# Minibinder variants against a putative transcriptional regulator

The target is a putative transcriptional regulator from Micrococcales.

Target sequence: MRSAILSLLADGPANGYGLMKGIEERSGGIWRPSPGSVYPTLQQLTDEGLLEEVTTDGRAEHRLTDAGRNHVEEHREALDAAWAQLDESADEHVAFLQSMRKLVGVLKQLARDGSPEQRAAATAKVDALRKELYLLLAED

Starting binder sequence: SSPEEELEEFIAALRKLEGKAIRSATRRVRRAQRKDPGHAARLEERLEAKIRRIRREFRDFEEELR

The two are predicted to dock like this:
């Protein structure tokens, strides 16, 4: 709840109704918060000094304080770090693919443009690599 | 097996690896979304972009093999 409210207020001031609608829309309708959850959270965030109530054209709205903006930026950095960790972990499968593409590329070049001596050396290296890969599979 | 059959078996194995990469990225993003619902839409957009990149990388390699 807190992070959703703070994120929406980073885009500009809003009232409690606008925040409820914004959460519903951004969640694709999955999360439909009630006044009973949103307004107590707004009060808590105000008490923490992260947002303040302002009046614009006779309408009361909430906006981030400077402390609130700093809090959102710190939280965003943690999310970006978590995303970077997800990219690193997902990179294992992509790294395997990329290594395979590079190997295939150089083998195609050897087949097309290599000398007989270069192809013979490559054959020996590929044979050795194949045996090493079989040993890796057997270690389990 | 013929060389053509071996190539198709290898391509099928690559498609399974692609599926593993996509599922791994999806699981991690879903976990991050639960910890921070306020950034769920932004995380979803990044996941979609990552999945498109993964699919392109595997498709390009499949085309190079054929």
């Amino acid at each position: 709840m807190r992070s959703a409210i703070l994120s929406l207020l980073a885009d500009g001031p809003a009232n409690g109704y606008g925040l409820m609608k914004g959460i519903e829309e951004r969640s694709g309708g999955i999360w439909r918060p009630s006044p009973g959850s949103v307004y107590p959270t707004l009060q808590q965030l105000t008490d923490e000094g992260l947002l303040e109530e302002v009046t614009t054209d006779g309408r009361a709205e909430h906006r981030l304080t400077d402390a609130g903006r700093n809090h959102v930026e710190e939280h965003r950095e943690a999310l970006d770090a978590a995303w970077a960790q997800l990219d690193e972990s997902a990179d294992e499968h992509v790294a395997f693919l990329q290594s395979m593409r590079k190997l295939v590329g150089v083998l195609k070049q050897l087949a097309r443009d290599g000398s007989p001596e270069q192809r013979a050396a490559a054959t020996a290296k590929v044979d050795a690599l194949r045996k090493e890969l079989y040993l890796l599979l057997a270690e389990d | 097996s013929s060389p053509e059959e071996e190539l198709e078996e290898f391509i099928a194995a690559l498609r399974k690896l692609e599926g593993k990469a996509i599922r791994s990225a999806t699981r991690r993003v879903r976990r991050a979304q639960r910890k921070d619902p306020g950034h769920a839409a932004r995380l979803e957009e990044r996941l979609e972009a990552k999945i498109r990149r993964i699919r392109r990388e595997f498709r390009d390699f499949e085309e190079e093999l054929r």

Nothing here is measured in the lab: both the structures and the outcomes are computed predictions.

## 1. Leu17Lys

The Leu17Lys variant is predicted to bind worse than the starting binder, which remains the working design. Leu17, on the binder's first helix, rests against target His93 and Phe96. The lysine variant has no reliable pose, so its contacts are unknown, but a charged side chain probably suits these two rings less well than leucine.

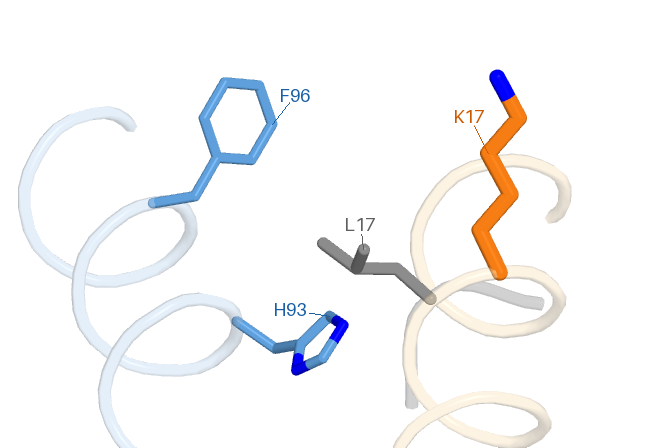
Leu17Lys is laid onto the earlier pose beside target His93 and Phe96, with the old side chain gray, the new one orange and target residues blue. Only one of the repeated predictions is pictured each time, with dashes for its possible hydrogen bonds; the text goes by what most predictions agree on, which may be fewer bonds.

## 2. Phe61Ile

After Phe61Ile, the binder is expected to bind more loosely. Phe61, on its second helix, covers target Leu97, Met100, Arg101 and Val104. The variant cannot be placed with confidence. Isoleucine is also nonpolar, which suggests that this patch needs the size or flat shape of the ring. Phe61 stays.

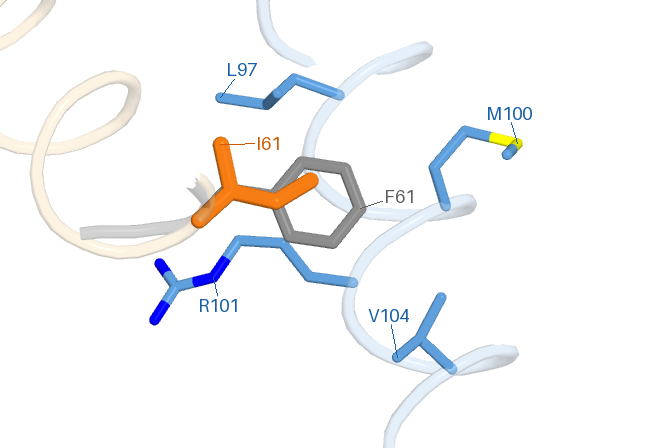
Phe61Ile is laid onto the earlier pose with target Leu97, Met100, Arg101 and Val104.

## 3. Glu57Asp

Glu57Asp leaves the predicted hold on the target about as it was. Glu57, on the binder's second helix, forms a salt bridge with target Arg101, whereas the shorter aspartate hydrogen-bonds to target Gln98. The pose shifts, and binder Asp36 loses contact with target Leu79. The salt bridge appears replaceable, but the mutation is not kept.

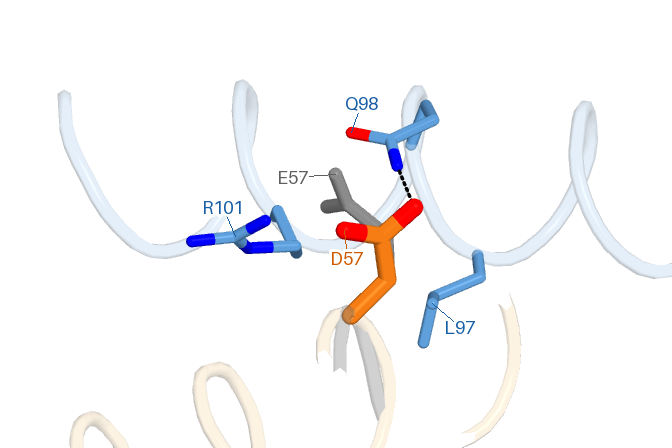
Glu57Asp is shown near target Leu97, Gln98 and Arg101, with the old binder laid onto the new pose.

## 4. Phe61Gln

Phe61Gln is flagged for a predicted loss of affinity and is dropped. No dependable pose shows what replaces the ring's packing on target Leu97, Met100, Arg101 and Val104. A polar amide is presumably a poor partner for this largely nonpolar surface.

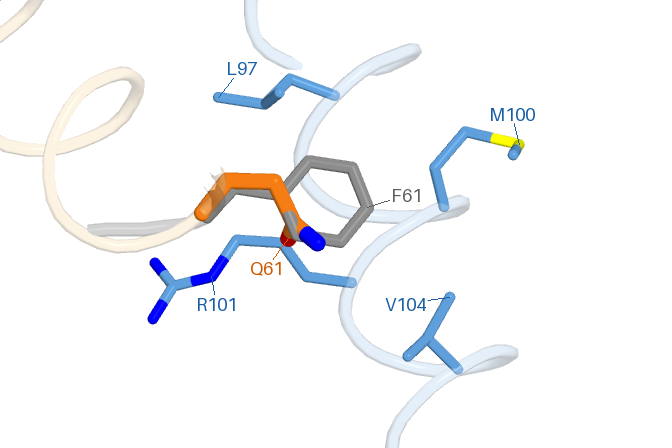
Phe61Gln is overlaid on the earlier pose against target Leu97, Met100, Arg101 and Val104.

## 5. Leu14Glu

The binder is altered by Leu14Glu, and its modelled grip loosens. Leu14, on its first helix, only grazes target Leu97, and the variant's placement is uncertain, so contacts explain little. Glutamate may disturb the binder's own packing or bring charge too near a nonpolar surface. Leu14 stays.

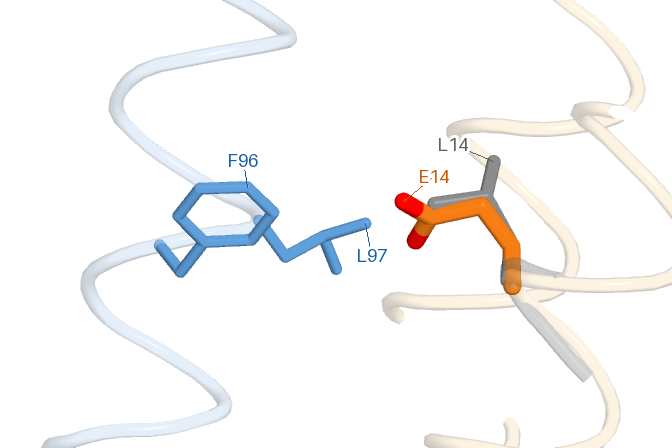
Leu14Glu is laid onto the earlier pose near target Phe96 and Leu97.

## 6. Glu64Asp

In prediction, the Glu64Asp variant looks like neither a better nor a worse binder than the working design. Near the end of the binder's second helix, either acid makes a salt bridge with target Arg101 and a backbone hydrogen bond to target Lys108, which may explain the tolerance. Packing against Arg101 disappears, as do the contacts of binder Asp36 with target Leu79 and binder Pro37 with target Trp31. Glu64 is retained.

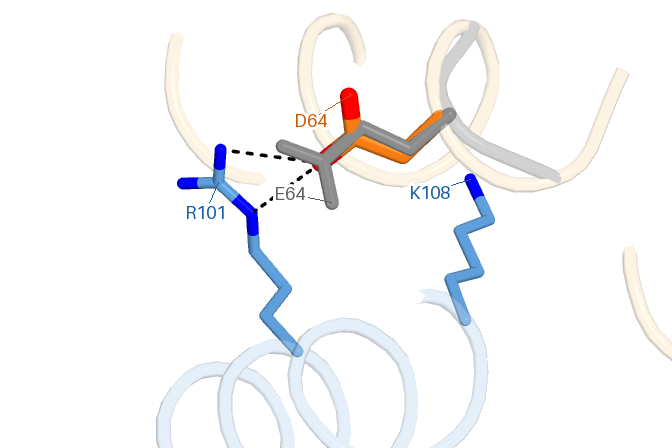
Glu64Asp is shown with target Arg101 and Lys108, the old binder laid onto the new pose.

## 7. Phe58Leu

After Phe58Leu, binding is predicted to be looser, and the candidate is set aside. Phe58, on the binder's second helix, lies against target Leu97. The variant yields no trustworthy pose, but the smaller leucine may fail to fill the space the ring occupies.

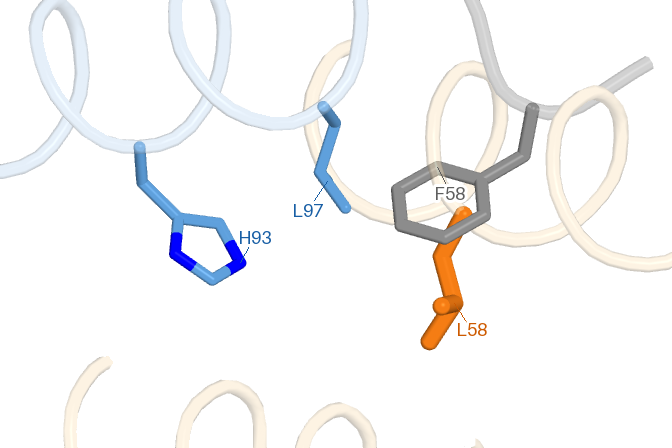
Phe58Leu is shown beside target His93 and Leu97.

## 8. Asp36Phe

Asp36Phe leaves the computed hold on the target tighter. In the loop between the binder's helices, Asp36 hydrogen-bonds to target His75 and touches both it and target Leu79. Phenylalanine gives up the hydrogen bond, keeps both packing partners and adds target Ala78, while binder Val29 loses contact with target Trp83. Broader nonpolar contact seems to outweigh these losses. Phe36 enters the working design.

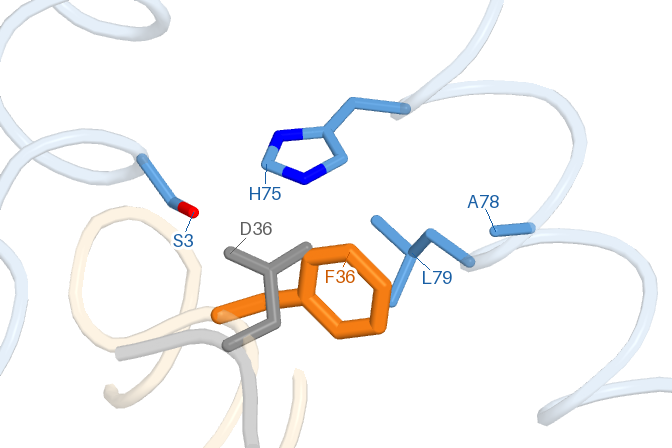
Asp36Phe is shown with target Ser3, His75, Ala78 and Leu79.

## 9. Phe61Lys

Phe61Lys is flagged for a large predicted loss of affinity and is not kept. The ring that covers target Leu97, Met100, Arg101 and Val104 is gone, and no credible pose emerges. Lysine would put a positive charge among nonpolar side chains and close to that arginine, a plausible double penalty.

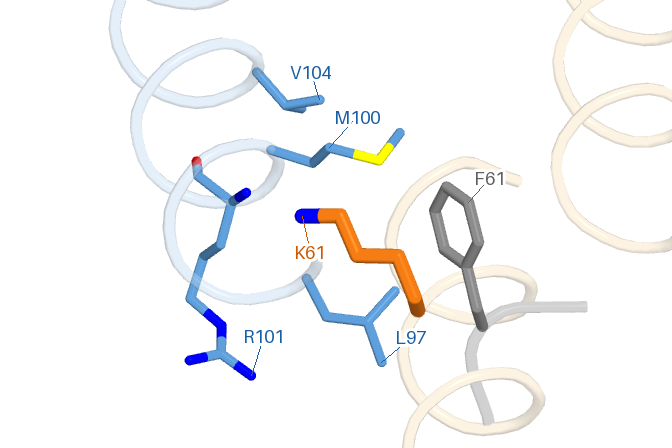
Phe61Lys is shown facing target Leu97, Met100, Arg101 and Val104.

## 10. Arg53Trp

Changing the binder by Arg53Trp tightens its predicted grip. Arg53, on its second helix, only brushes target Asp91, whereas tryptophan settles against target Val94. Binder Lys50 also gains a salt bridge with target Asp91 and binder Ile54 meets target Ala90, although binder Arg28 loses a hydrogen bond to target Ser89. The broad indole ring may help seat this stretch of helix. Trp53 is carried forward.

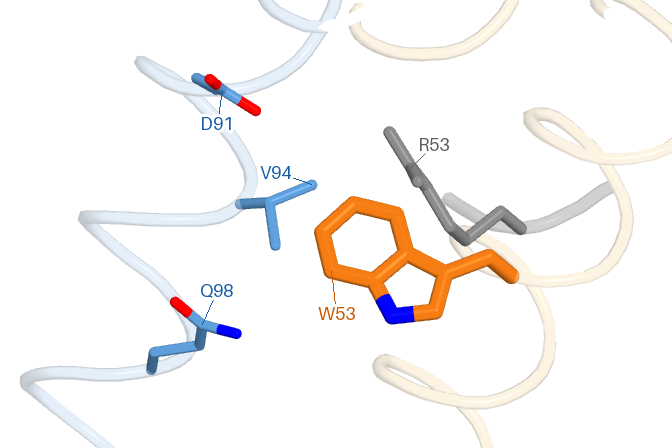
Arg53Trp is shown with target Asp91, Val94 and Gln98.

## 11. Arg42Asp

As modelled, the Arg42Asp variant looks like a far better binder than the working design. Arg42, early in the binder's second helix, leans on target Trp83. Aspartate instead sits against target Ser3, hydrogen-bonding to its side chain and to the backbone of target Met1 and Ser3. A short carboxylate is a good acceptor for the exposed backbone NH groups near the start of a helix, which may be the advantage here.

The pose also shifts, so the gain may not be purely local. Binder Lys20, Val29 and Phe36 pick up target His93, Gln85 and Glu77, respectively. Binder Phe36 and His39 leave target Leu79, and binder Arg28 leaves target Ser89. Asp42 joins the working design.

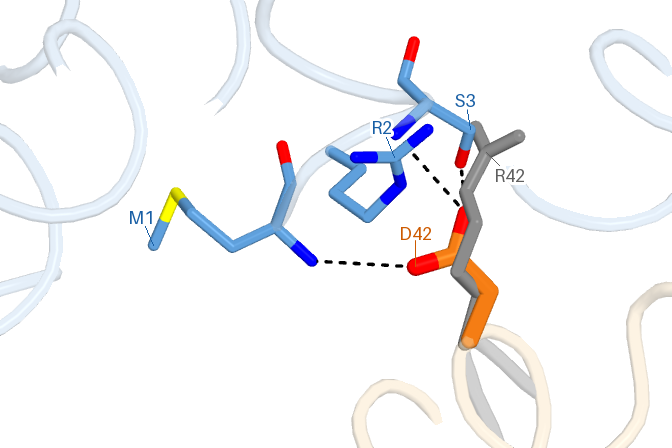
Arg42Asp is shown by target Met1, Arg2 and Ser3, with the old binder laid onto the new pose.

## 12. Arg46Ala

After Arg46Ala, the binder is expected to bind much as before. Arg46, on its second helix, contacts target Trp31, Ala82 and Leu86, and hydrogen-bonds to target Ser3 and the Ala82 backbone. Alanine touches only target Gln85 and Leu86. The contacts do not explain why so much can go without a clear cost. Arg46 remains.

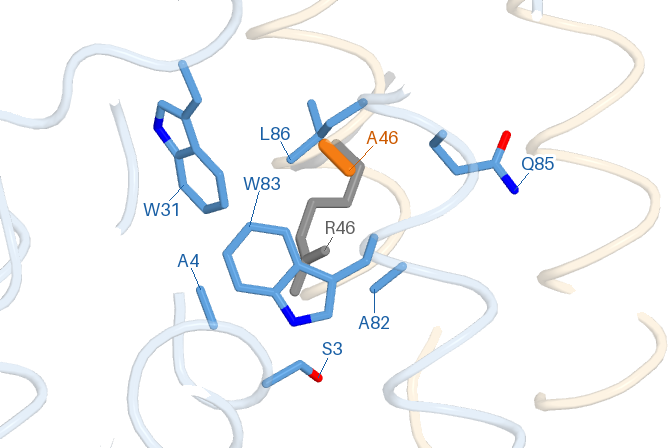
Arg46Ala is shown among target Ser3, Trp31, Ala82, Gln85 and Leu86.

## 13. Phe10Tyr

Phe10Tyr leaves the predicted hold looser and is dropped. At this position on the binder's first helix, both rings lie against target Met100, so the contacts do not account for the difference. One possibility is that the added hydroxyl is poorly accommodated in nonpolar surroundings.

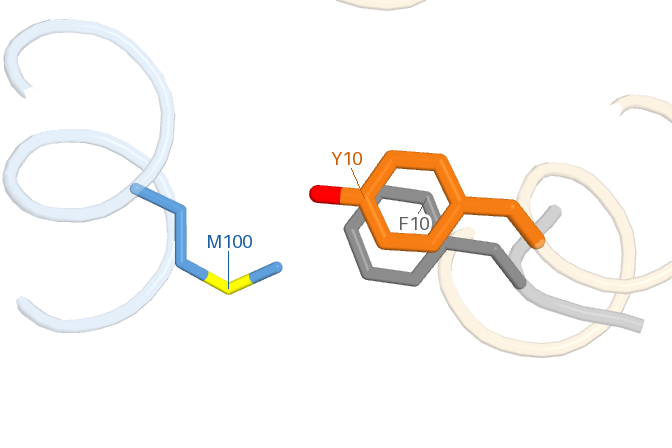
Phe10Tyr is shown next to target Met100.

## 14. Trp53Val

Trp53Val is flagged for a large loss of computed affinity. In the current pose, binder Trp53 spans target Ile30, Glu88 and Val94, while valine reaches only Ile30. Binder His39 trades packing on target His75 for Leu79, binder Val29 leaves target Gln85, and binder Glu45 loses its hydrogen bond to the backbone of target Met1. Valine appears too small to bridge the segments that tryptophan joins. Trp53 stays.

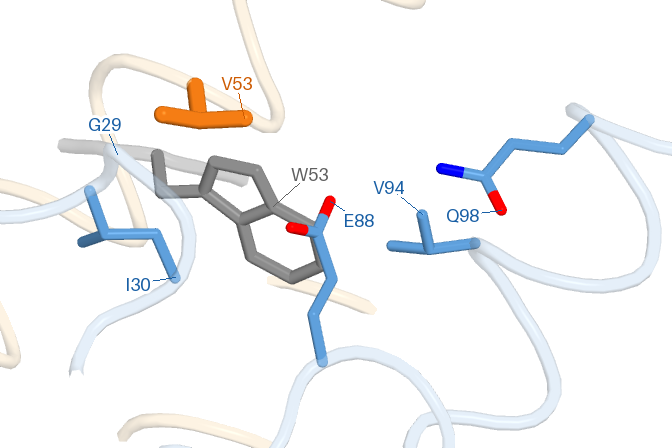
Trp53Val is shown with target Gly29, Ile30, Glu88, Val94 and Gln98.

## 15. Lys20Gly

The binder is altered by Lys20Gly, and its modelled grip stays about the same. Lys20, on its first helix, rests on target His93, which glycine scarcely reaches. Binder Ile54 also loses contact with target Val94. Neither contact seems essential, and the working design keeps Lys20.

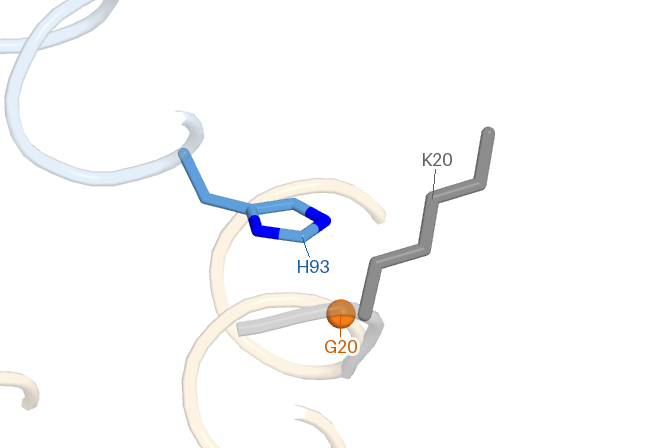
Lys20Gly is shown beside target His93.

## 16. Phe10Met

The Phe10Met variant is predicted to bind neither better nor worse than the working design and is not adopted. Binder Phe10 sits against target Met100, while methionine makes only glancing contact. Taken with the tyrosine candidate, this suggests that nonpolar character matters more here than an aromatic ring.

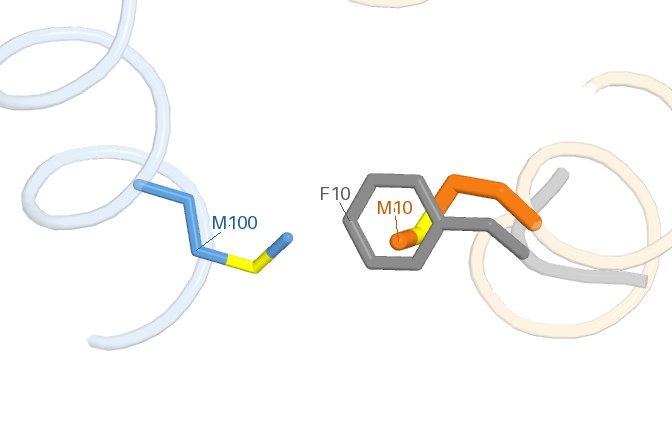
Phe10Met is shown next to target Met100.

## The final design and what the target favors

The best design overall is Asp36Phe/Arg42Asp/Arg53Trp. It is predicted to bind far better than the starting binder, and its interface is modelled with confidence.

Final binder sequence: SSPEEELEEFIAALRKLEGKAIRSATRRVRRAQRKFPGHAADLEERLEAKIRWIRREFRDFEEELR

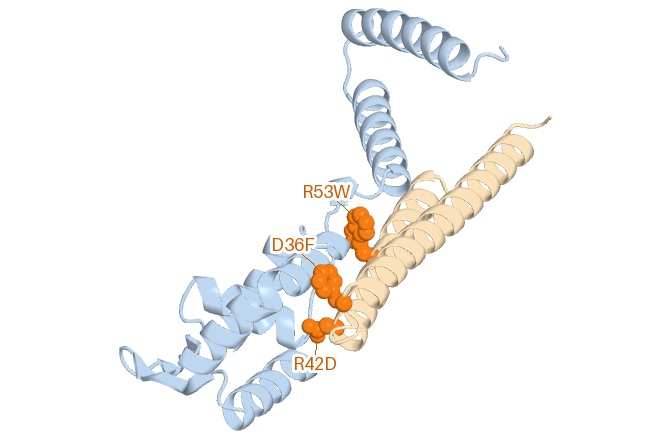
The whole final complex is shown with the target pale blue, the binder pale orange and the side chains of Asp36Phe/Arg42Asp/Arg53Trp as orange spheres.

The predictions favor a nonpolar face against the target helix running from His93 to Val104. On the binder, that means phenylalanine at 58 and 61, leucine at 14 and 17, and phenylalanine or methionine at 10. They also favor tryptophan at binder position 53 to span target Ile30, Glu88 and Val94, and phenylalanine at 36 against target Glu77, Ala78 and Ala81. At binder position 42, the preference is for aspartate, hydrogen-bonded to target Met1 and Ser3.

Binder positions 20, 46, 57 and 64 each tolerate the smaller residue tried there. The predictions argue against charge at binder positions 14, 17 and 61, a polar amide at 61, a hydroxyl on the ring at 10, and smaller aliphatic side chains in place of the rings at 53, 58 and 61.